A two-helix minibinder against the protease Prp

The starting design is a 64-residue minibinder that lays two helices across a largely helical face of its target, the ribosomal processing cysteine protease Prp from Bacilli.

Target sequence: MIQVTVFQSDNQVTAFKLTGHAESGPYGYDLVCAGVSAVTFGAVNAIMKLCETDLDIDQGADGGYLAVKLPTNISSEKLEKIQWLVKGMIVSLETIEESYGEHIELKFS

Starting design: MSKLSKEELKELVKVELEGAKKVAKEILEEAKKNGEPTDEDYKELLEIIELVEKANEYIFEKLS

Backbone model:
């Protein structure tokens, strides 16, 4: 199971973390993990490109761990764009969870 | 209390979706180098991406 933890403060996302494996694919290739990775890295890449910012990314050696901290010392315009992109990522992950809920779970802290 | 126009919001969502598709394609291309995926695996990943697209189109319509 993939566990997605979304960290929030004052109704804004401050960080998110993904751990584990979906266990949905044959022979160690996991298609739910691939879809989740595509959504997640698509969002990370969009944030860095459109907001012209680097993110604090901690990625585990074996691909079963990803933690991203969002910047706190940026313009209010960039912060709003980041929040929309991250919320779009969350909607996409929730969509996958609705169809593959045995393989992924979202938790909000 | 968004300061972004509806058109700016639509562009953010569009870039994010195209980014997700690009990463999915890269994952599939890497898997093919290792003798994976099968035709069934490929169809399943496409179904996951289609679910994501449908959900984002729904939100996109609500924003417009």
């Amino acid at each position: 199971m993939i566990q997605v933890t979304v960290f929030q403060s004052d109704n804004q996302v401050t960080a998110f973390k993904l751990t584990g494996h979906a266990e949905s694919g044959p022979y160690g290739y996991d298609l739910v993990c691939a879809g989740v990775s595509a959504v997640t890295f698509g969002a990370v890449n969009a944030i860095m490109k459109l907001c012209e910012t680097d993110l604090d990314i901690d990625q585990g050696a074996d691909g079963g761990y990803l933690a991203v901290k969002l910047p706190t010392n940026i313009s209010s315009e960039k912060l709003e764009k980041i929040q929309w992109l991250v919320k779009g990522m969350i909607v996409s992950l929730e969509t996958i969870e609705e169809s593959y809920g045995e393989h992924i779970e979202l938790k909000f802290s | 209390m968004s300061k972004l126009s509806k058109e700016e919001l639509k562009e953010l969502v569009k870039v994010e979706l195209e980014g997700a598709k690009k990463v999915a394609k890269e994952i599939l291309e890497e898997a093919k180098k290792n003798g994976e995926p099968t035709d069934e695996d490929y169809k399943e990943l496409l179904e996951i991406i289609e679910l994501v697209e449908k959900a984002n189109e729904y939100i996109f319509e609500k924003l417009s």

The binder's first helix runs from target Trp84, past Leu85 and Leu50, to Phe41, Ala38 and Ala34. The second returns from target Leu31 along Ile96, Thr95 and Val91, and binder Asn56 hydrogen-bonds to target Ser92 within this mostly nonpolar interface. All structures and binding changes come from computational prediction and scoring, not from laboratory measurement. Each candidate carries mutations in the binder and is compared with the reference, the best design up to that point.

(1) Val23Ile enlarges a first-helix residue that rests on target Ala38 and Phe41. Predicted binding is essentially unchanged, and the starting design remains the reference. Isoleucine keeps both partners, while binder Glu16 gains a contact with target Ala46.

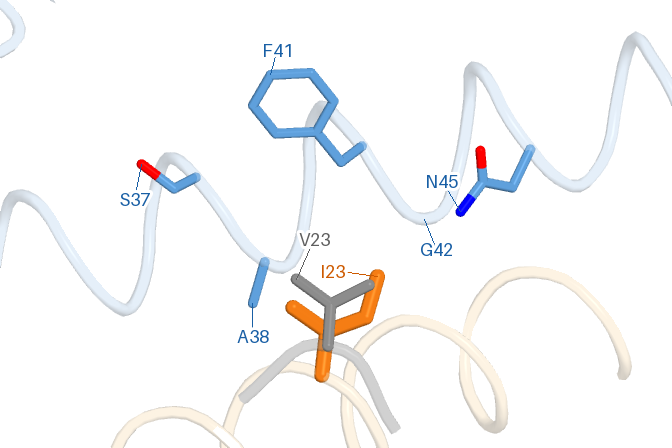
Val23Ile beside target Ala38 and Phe41, with the old side chain in gray, the new one in orange and target residues in blue. Throughout, dashed lines are the polar contacts of just the one model drawn; only those that persist from model to model count as bonds in the text.

(2) Glu16Gly removes a side chain lying against target Ala43 and Leu85, and Val23Leu reshapes the contact with Ala38 and Phe41. The candidate ranks worse. It cannot be placed reliably on the target, so its contacts are unknown. Glycine may cost both packing and helix stability, but the mutations cannot be separated.

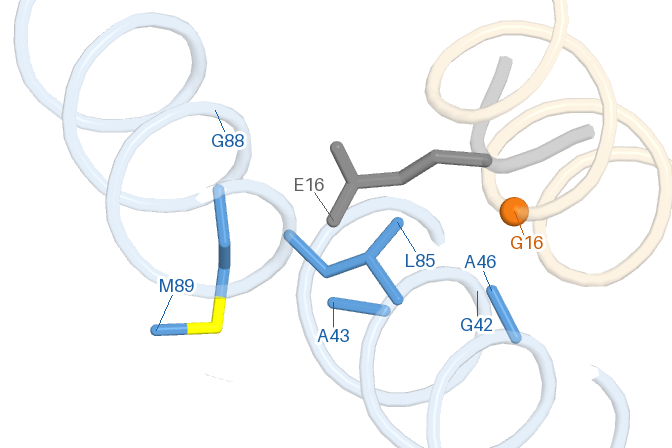
Glu16Gly, superimposed on the reference pose, near target Ala43 and Leu85.

(3) Glu44Asp shortens a second-helix residue touching target Leu31, while Glu47Gln neutralizes one with no consistent partner. The ranking hardly moves, and neither is kept. Aspartate still reaches Leu31 and glutamine remains unengaged, which fits the lack of effect.

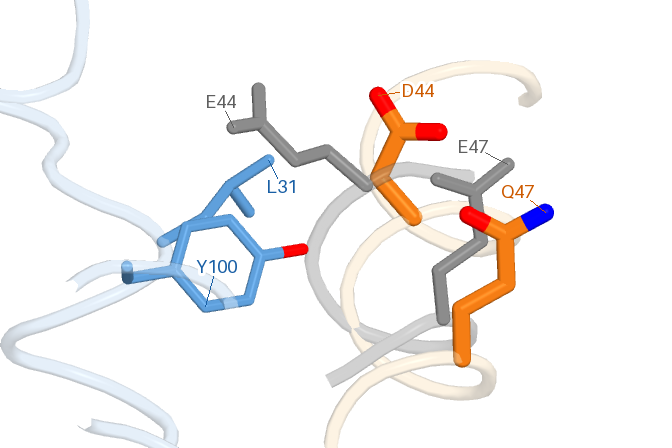
Glu44Asp and Glu47Gln with target Leu31 and Tyr100.

(4) Leu9Ile, in the first helix, and Leu63Ile, in the C-terminal tail, alter two residues that both meet target Trp84. The modelled interaction gets much stronger, and this candidate becomes the reference. Both isoleucines stay on Trp84, where one or both may fit the flat ring better. Elsewhere, binder Glu44 gains a hydrogen bond to target Tyr100, while binder Ser2 and Lys3 lose theirs to target Glu80, so a broader resettling may contribute.

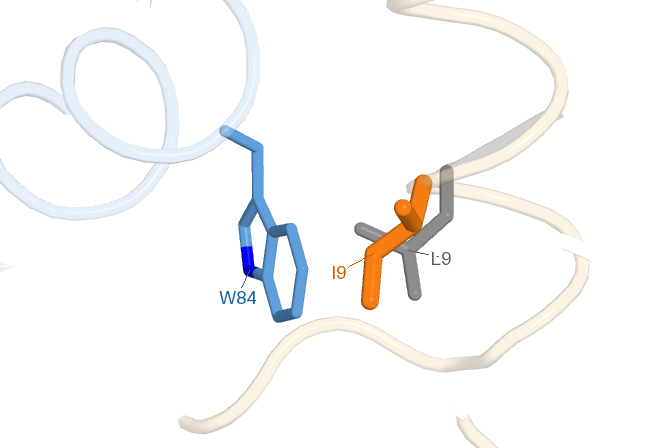
Leu9Ile against target Trp84.

(5) Leu51Met replaces a second-helix residue that lies on target Thr95. Predicted binding is improved, and the mutation is carried forward. Methionine retains Thr95 and also reaches target Ser99, probably because its longer, unbranched chain can extend to the next turn of that helix.

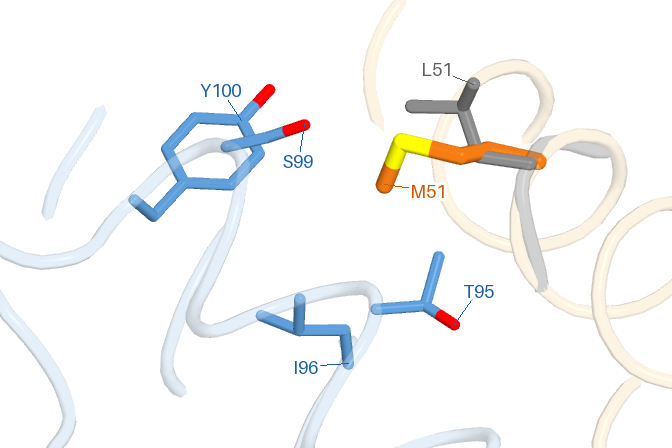
Leu51Met near target Thr95 and Ser99.

(6) Ile9Phe puts an aromatic ring at a position in contact with target Trp84. By the score it is far inferior, and isoleucine stays. No dependable binding arrangement emerges. Since leucine and isoleucine are both accommodated, the ring is plausibly too bulky.

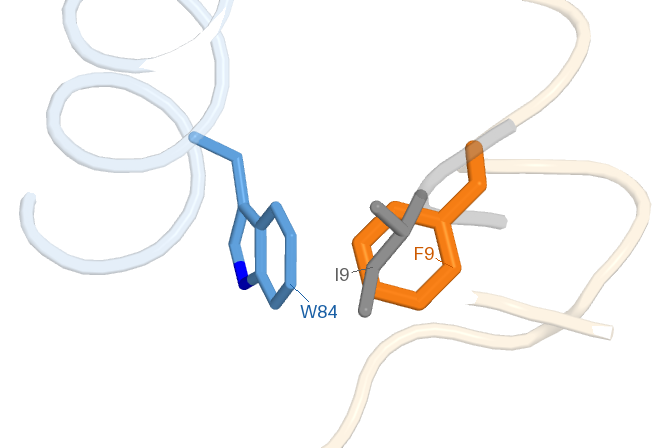
Ile9Phe beside target Trp84.

(7) Leu17Phe enlarges a first-helix residue that only grazes target Ser92. The mutation is expected to hurt and is dropped. The new ring finds no lasting partner, and binder Phe60 loses contact with target Lys87, suggesting that the added bulk disturbs nearby packing.

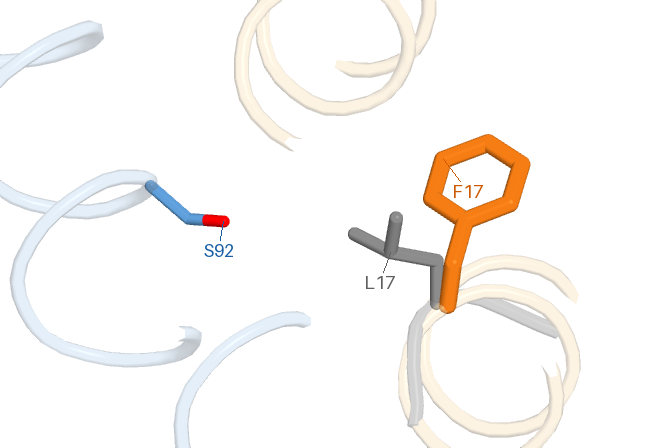
Leu17Phe with target Ser92.

(8) Leu45His and Ala55Asn introduce polar groups where the second helix meets target Ala34 and Thr95, respectively. The pair ranks worse than the reference. Histidine touches target Leu31 as well as Ala34, and asparagine hydrogen-bonds to Thr95, but binder Val52 and Phe60 lose target Val39 and Lys87, respectively. The new bond may not repay the cost of taking polar groups out of water.

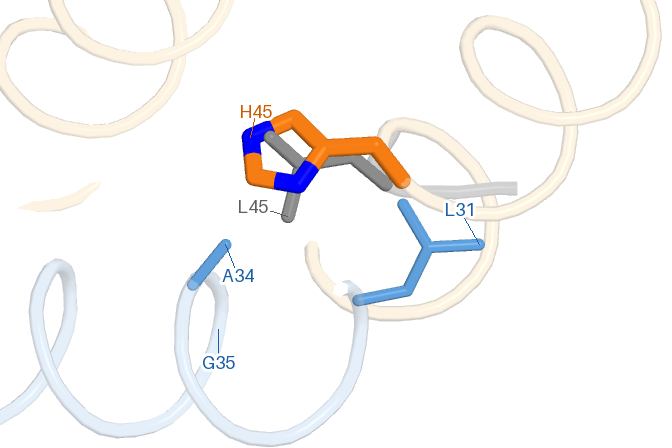
Leu45His among target Leu31, Ala34 and Gly35.

(9) Leu4Met changes an N-terminal residue that lies against target Glu80 and Lys81, with a backbone hydrogen bond to the former. Met51Val shortens the side chain spanning target Thr95 and Ser99. Together they reduce predicted binding, and both are discarded. Met4 preserves the earlier contacts, whereas Val51 loses Ser99 and scarcely reaches Thr95. Lost reach at position 51 is the likelier cause, although it is not tested alone.

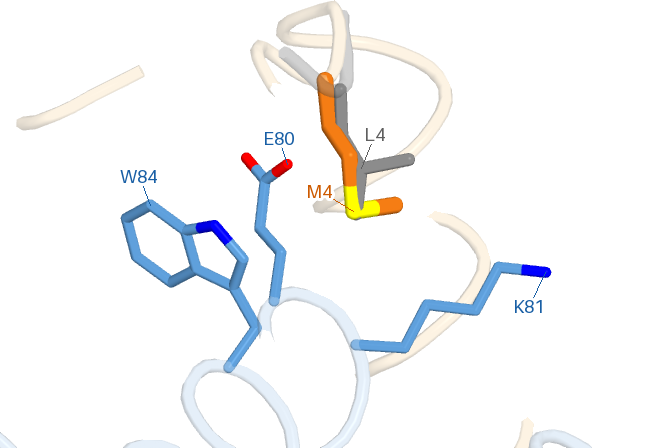
Leu4Met near target Glu80, Lys81 and Trp84.

(10) Ala20Ser adds a hydroxyl to a first-helix residue in slight contact with target Ala38, Val39 and Gly42. Asn56Ile replaces the residue that touches target Val91 and hydrogen-bonds to Ser92. The modelled interaction gets weaker, so the reference stands. Serine bonds to the backbone of Ala38, while isoleucine meets target Gly88 and Val91 but cannot bond to Ser92. Depriving that hydroxyl of its partner may explain the decline.

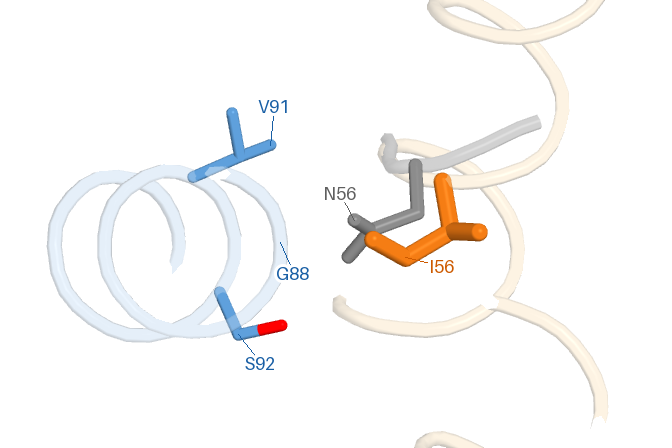
Asn56Ile facing target Gly88, Val91 and Ser92.

(11) Leu12Trp alters a first-helix residue nestled among target Leu50, Lys81 and Leu85. This candidate ranks far worse and is set aside. Its placement on the target is uncertain; a space that suits leucine probably cannot hold the much larger indole.

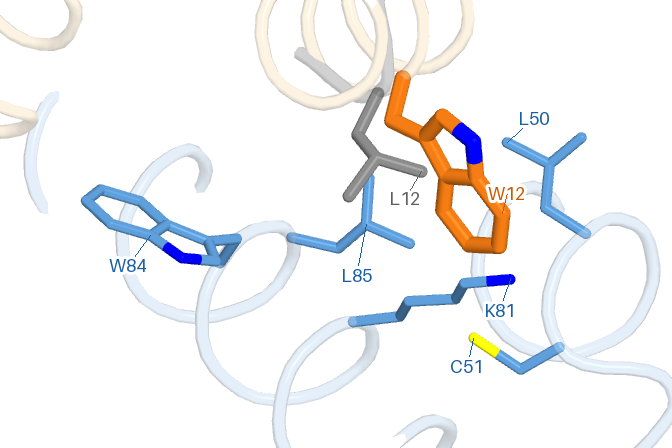
Leu12Trp among target Leu50, Lys81 and Leu85.

(12) Val23Met lengthens the residue on target Ala38 and Phe41, and Ile48Tyr changes a second-helix residue set among target Leu31, Ile96 and Tyr100. Predicted binding is sharply reduced, and neither is retained. Methionine keeps only Ala38, and tyrosine trades Leu31 for target Gly35. Binder Met51, Val52 and Phe60 also lose contacts, as might happen if the ring wedged the second helix outward, though either mutation could be responsible.

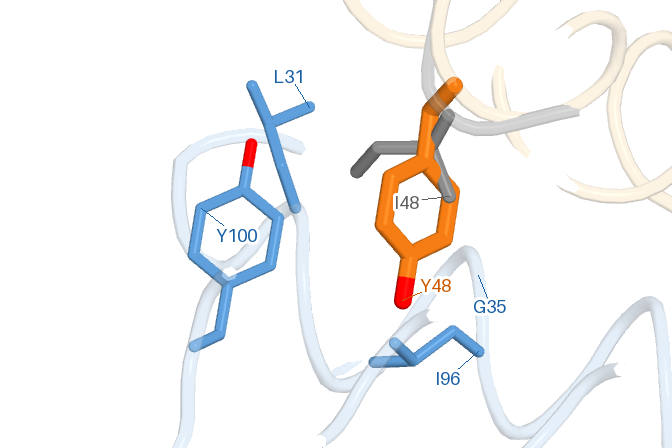
Ile48Tyr with target Leu31, Gly35, Ile96 and Tyr100.

(13) Leu45Phe places a ring where leucine meets target Ala34. The result is far inferior by the score, and leucine is kept. Phenylalanine touches both Ala34 and target Leu31, as histidine did, so the contacts alone do not explain the loss. A rigid ring may fit poorly this close to the target helix.

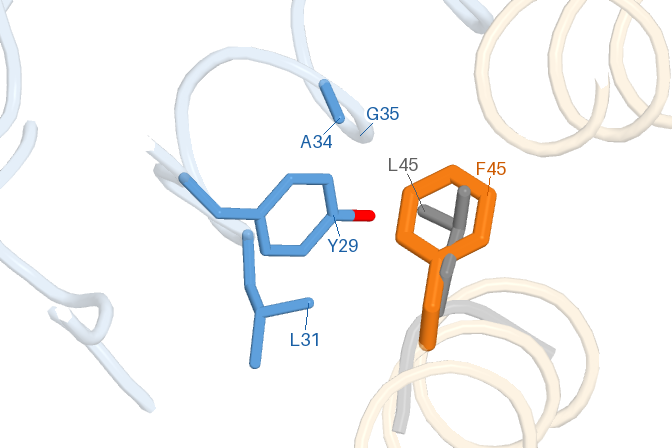
Leu45Phe near target Tyr29, Leu31 and Ala34.

(14) Gly19Asp adds a charged side chain where the first helix just brushes target Gly42. Predicted binding stays about level, and the mutation is not adopted. Aspartate rests on Gly42 and forms a salt bridge with target Lys49, whose benefit may be cancelled by the cost of desolvating the charges.

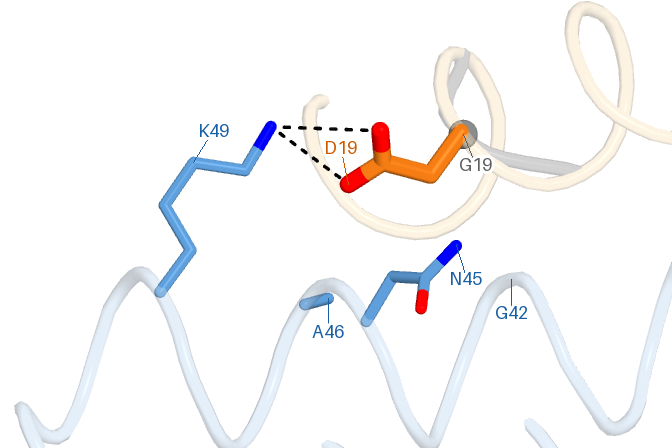
Gly19Asp with target Gly42 and Lys49.

(15) Val23Ile is now made in the current reference, where valine still contacts target Ala38 and Phe41. It ranks better and becomes the new reference. Isoleucine has the same partners and binder Val52 loses target Val39, so the contacts offer no clear explanation. The contrast with candidate 1 suggests that the extra methyl group's value depends on the mutations acquired since.

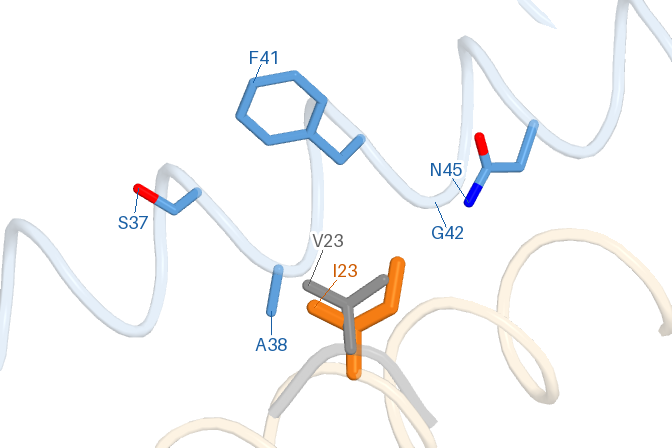
Val23Ile against target Ala38 and Phe41.

(16) Leu28Ala trims a first-helix residue in marginal contact with target Tyr29, and Ile59Phe enlarges a second-helix residue on target Val91. The combination is expected to help, and both enter the reference. Ala28 has no persistent partner, while Phe59 covers target Lys87 as well as Val91. Binder Ile27 also gains target Ala38, and binder Pro37 gains Tyr29. The ring plausibly benefits from the lysine's hydrocarbon stem, but the trimming may matter too.

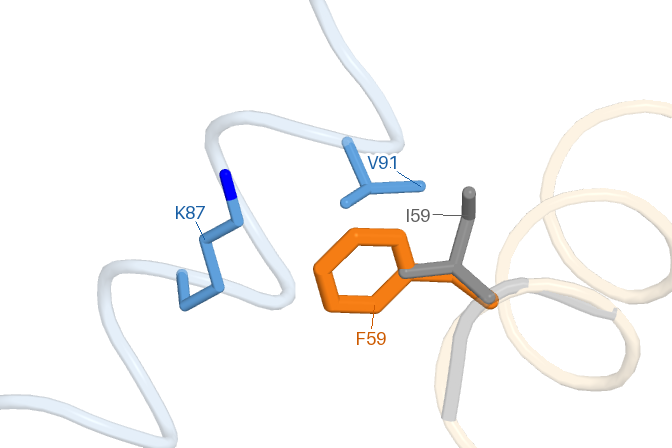
Ile59Phe beside target Lys87 and Val91.

(17) Ala20Ser, at the light contact with target Ala38, Val39 and Gly42, is paired with Val52Pro, at a residue seated on target Ser92, Thr95 and Ile96. The modelled interaction gets far weaker, and the pair is rejected. Serine again bonds to the Ala38 backbone. Proline loses Ile96, and binder Leu45 and Met51 lose target Leu31 and Thr95, respectively. Lacking a backbone amide hydrogen, proline probably distorts the middle of the second helix.

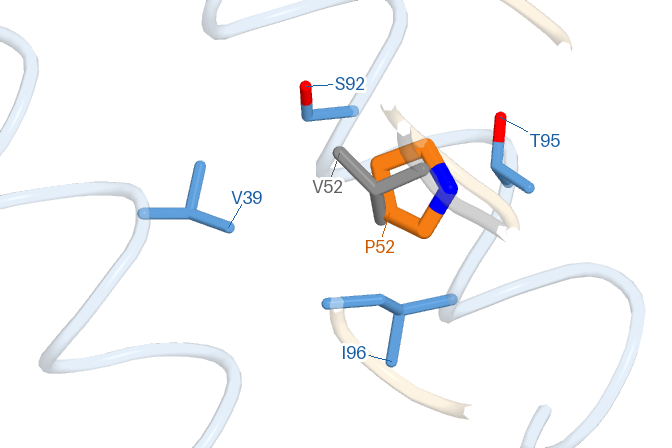
Val52Pro among target Ser92, Thr95 and Ile96.

(18) Ala20Ser, at that same light contact, is combined with Ile49Met, at a second-helix residue that skims target Ala38. The candidate ranks about equal to the reference, which is retained. Serine makes its backbone bond, and methionine settles against Ala38. This suggests that the accompanying mutations drove the losses in candidates 10 and 17, although methionine could be masking a cost of serine here.

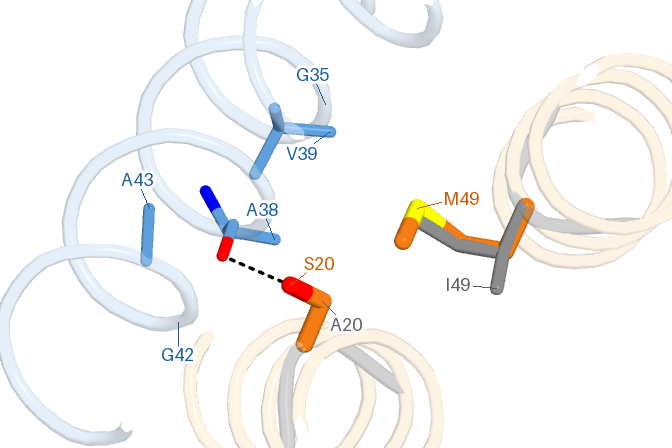
Ala20Ser and Ile49Met near target Ala38, Val39 and Gly42.

The best design overall is candidate 16, which carries Leu9Ile, Val23Ile, Leu28Ala, Leu51Met, Ile59Phe and Leu63Ile. It ranks far better than the starting design, and its interface is predicted with confidence.

Final design: MSKLSKEEIKELVKVELEGAKKIAKEIAEEAKKNGEPTDEDYKELLEIIEMVEKANEYFFEKIS

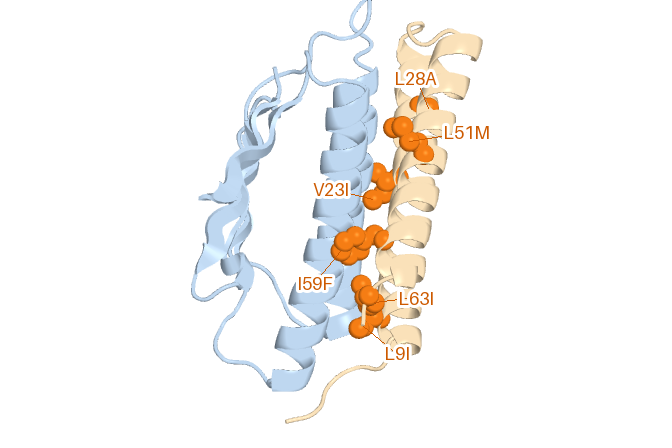
The final complex, with the target in pale blue, the binder in pale orange and side chains that differ from the start as orange spheres.

Against this face of Prp, the predictions favor closely fitted, mostly aliphatic side chains. On the binder's first helix, these are Leu12 against target Leu50 and Leu85, and Ile23 against target Ala38 and Phe41. On the second, they are Leu45, Ile48 and Val52, covering the surface from target Leu31 to Ser92, with a long, flexible Met51 reaching target Ser99. Target Trp84 is best served by the isoleucine pair at binder positions 9 and 63. Phenylalanine at 59, favored together with Ala28, lies beside binder Phe60 over target Lys87. The polar residues worth preserving appear to be binder Asn56 and Glu44, bonded to target Ser92 and Tyr100, respectively.

The predictions disfavor large aromatic side chains at binder positions 9, 12, 17 and 45. On the less certain evidence of paired mutations, they also disfavor glycine at 16, tyrosine at 48, valine at 51, proline at 52 and a nonpolar residue at 56. No candidate whose new side chain adds a hydrogen bond or salt bridge ranks better, so the shape of the nonpolar surface appears to matter more than additional polar links.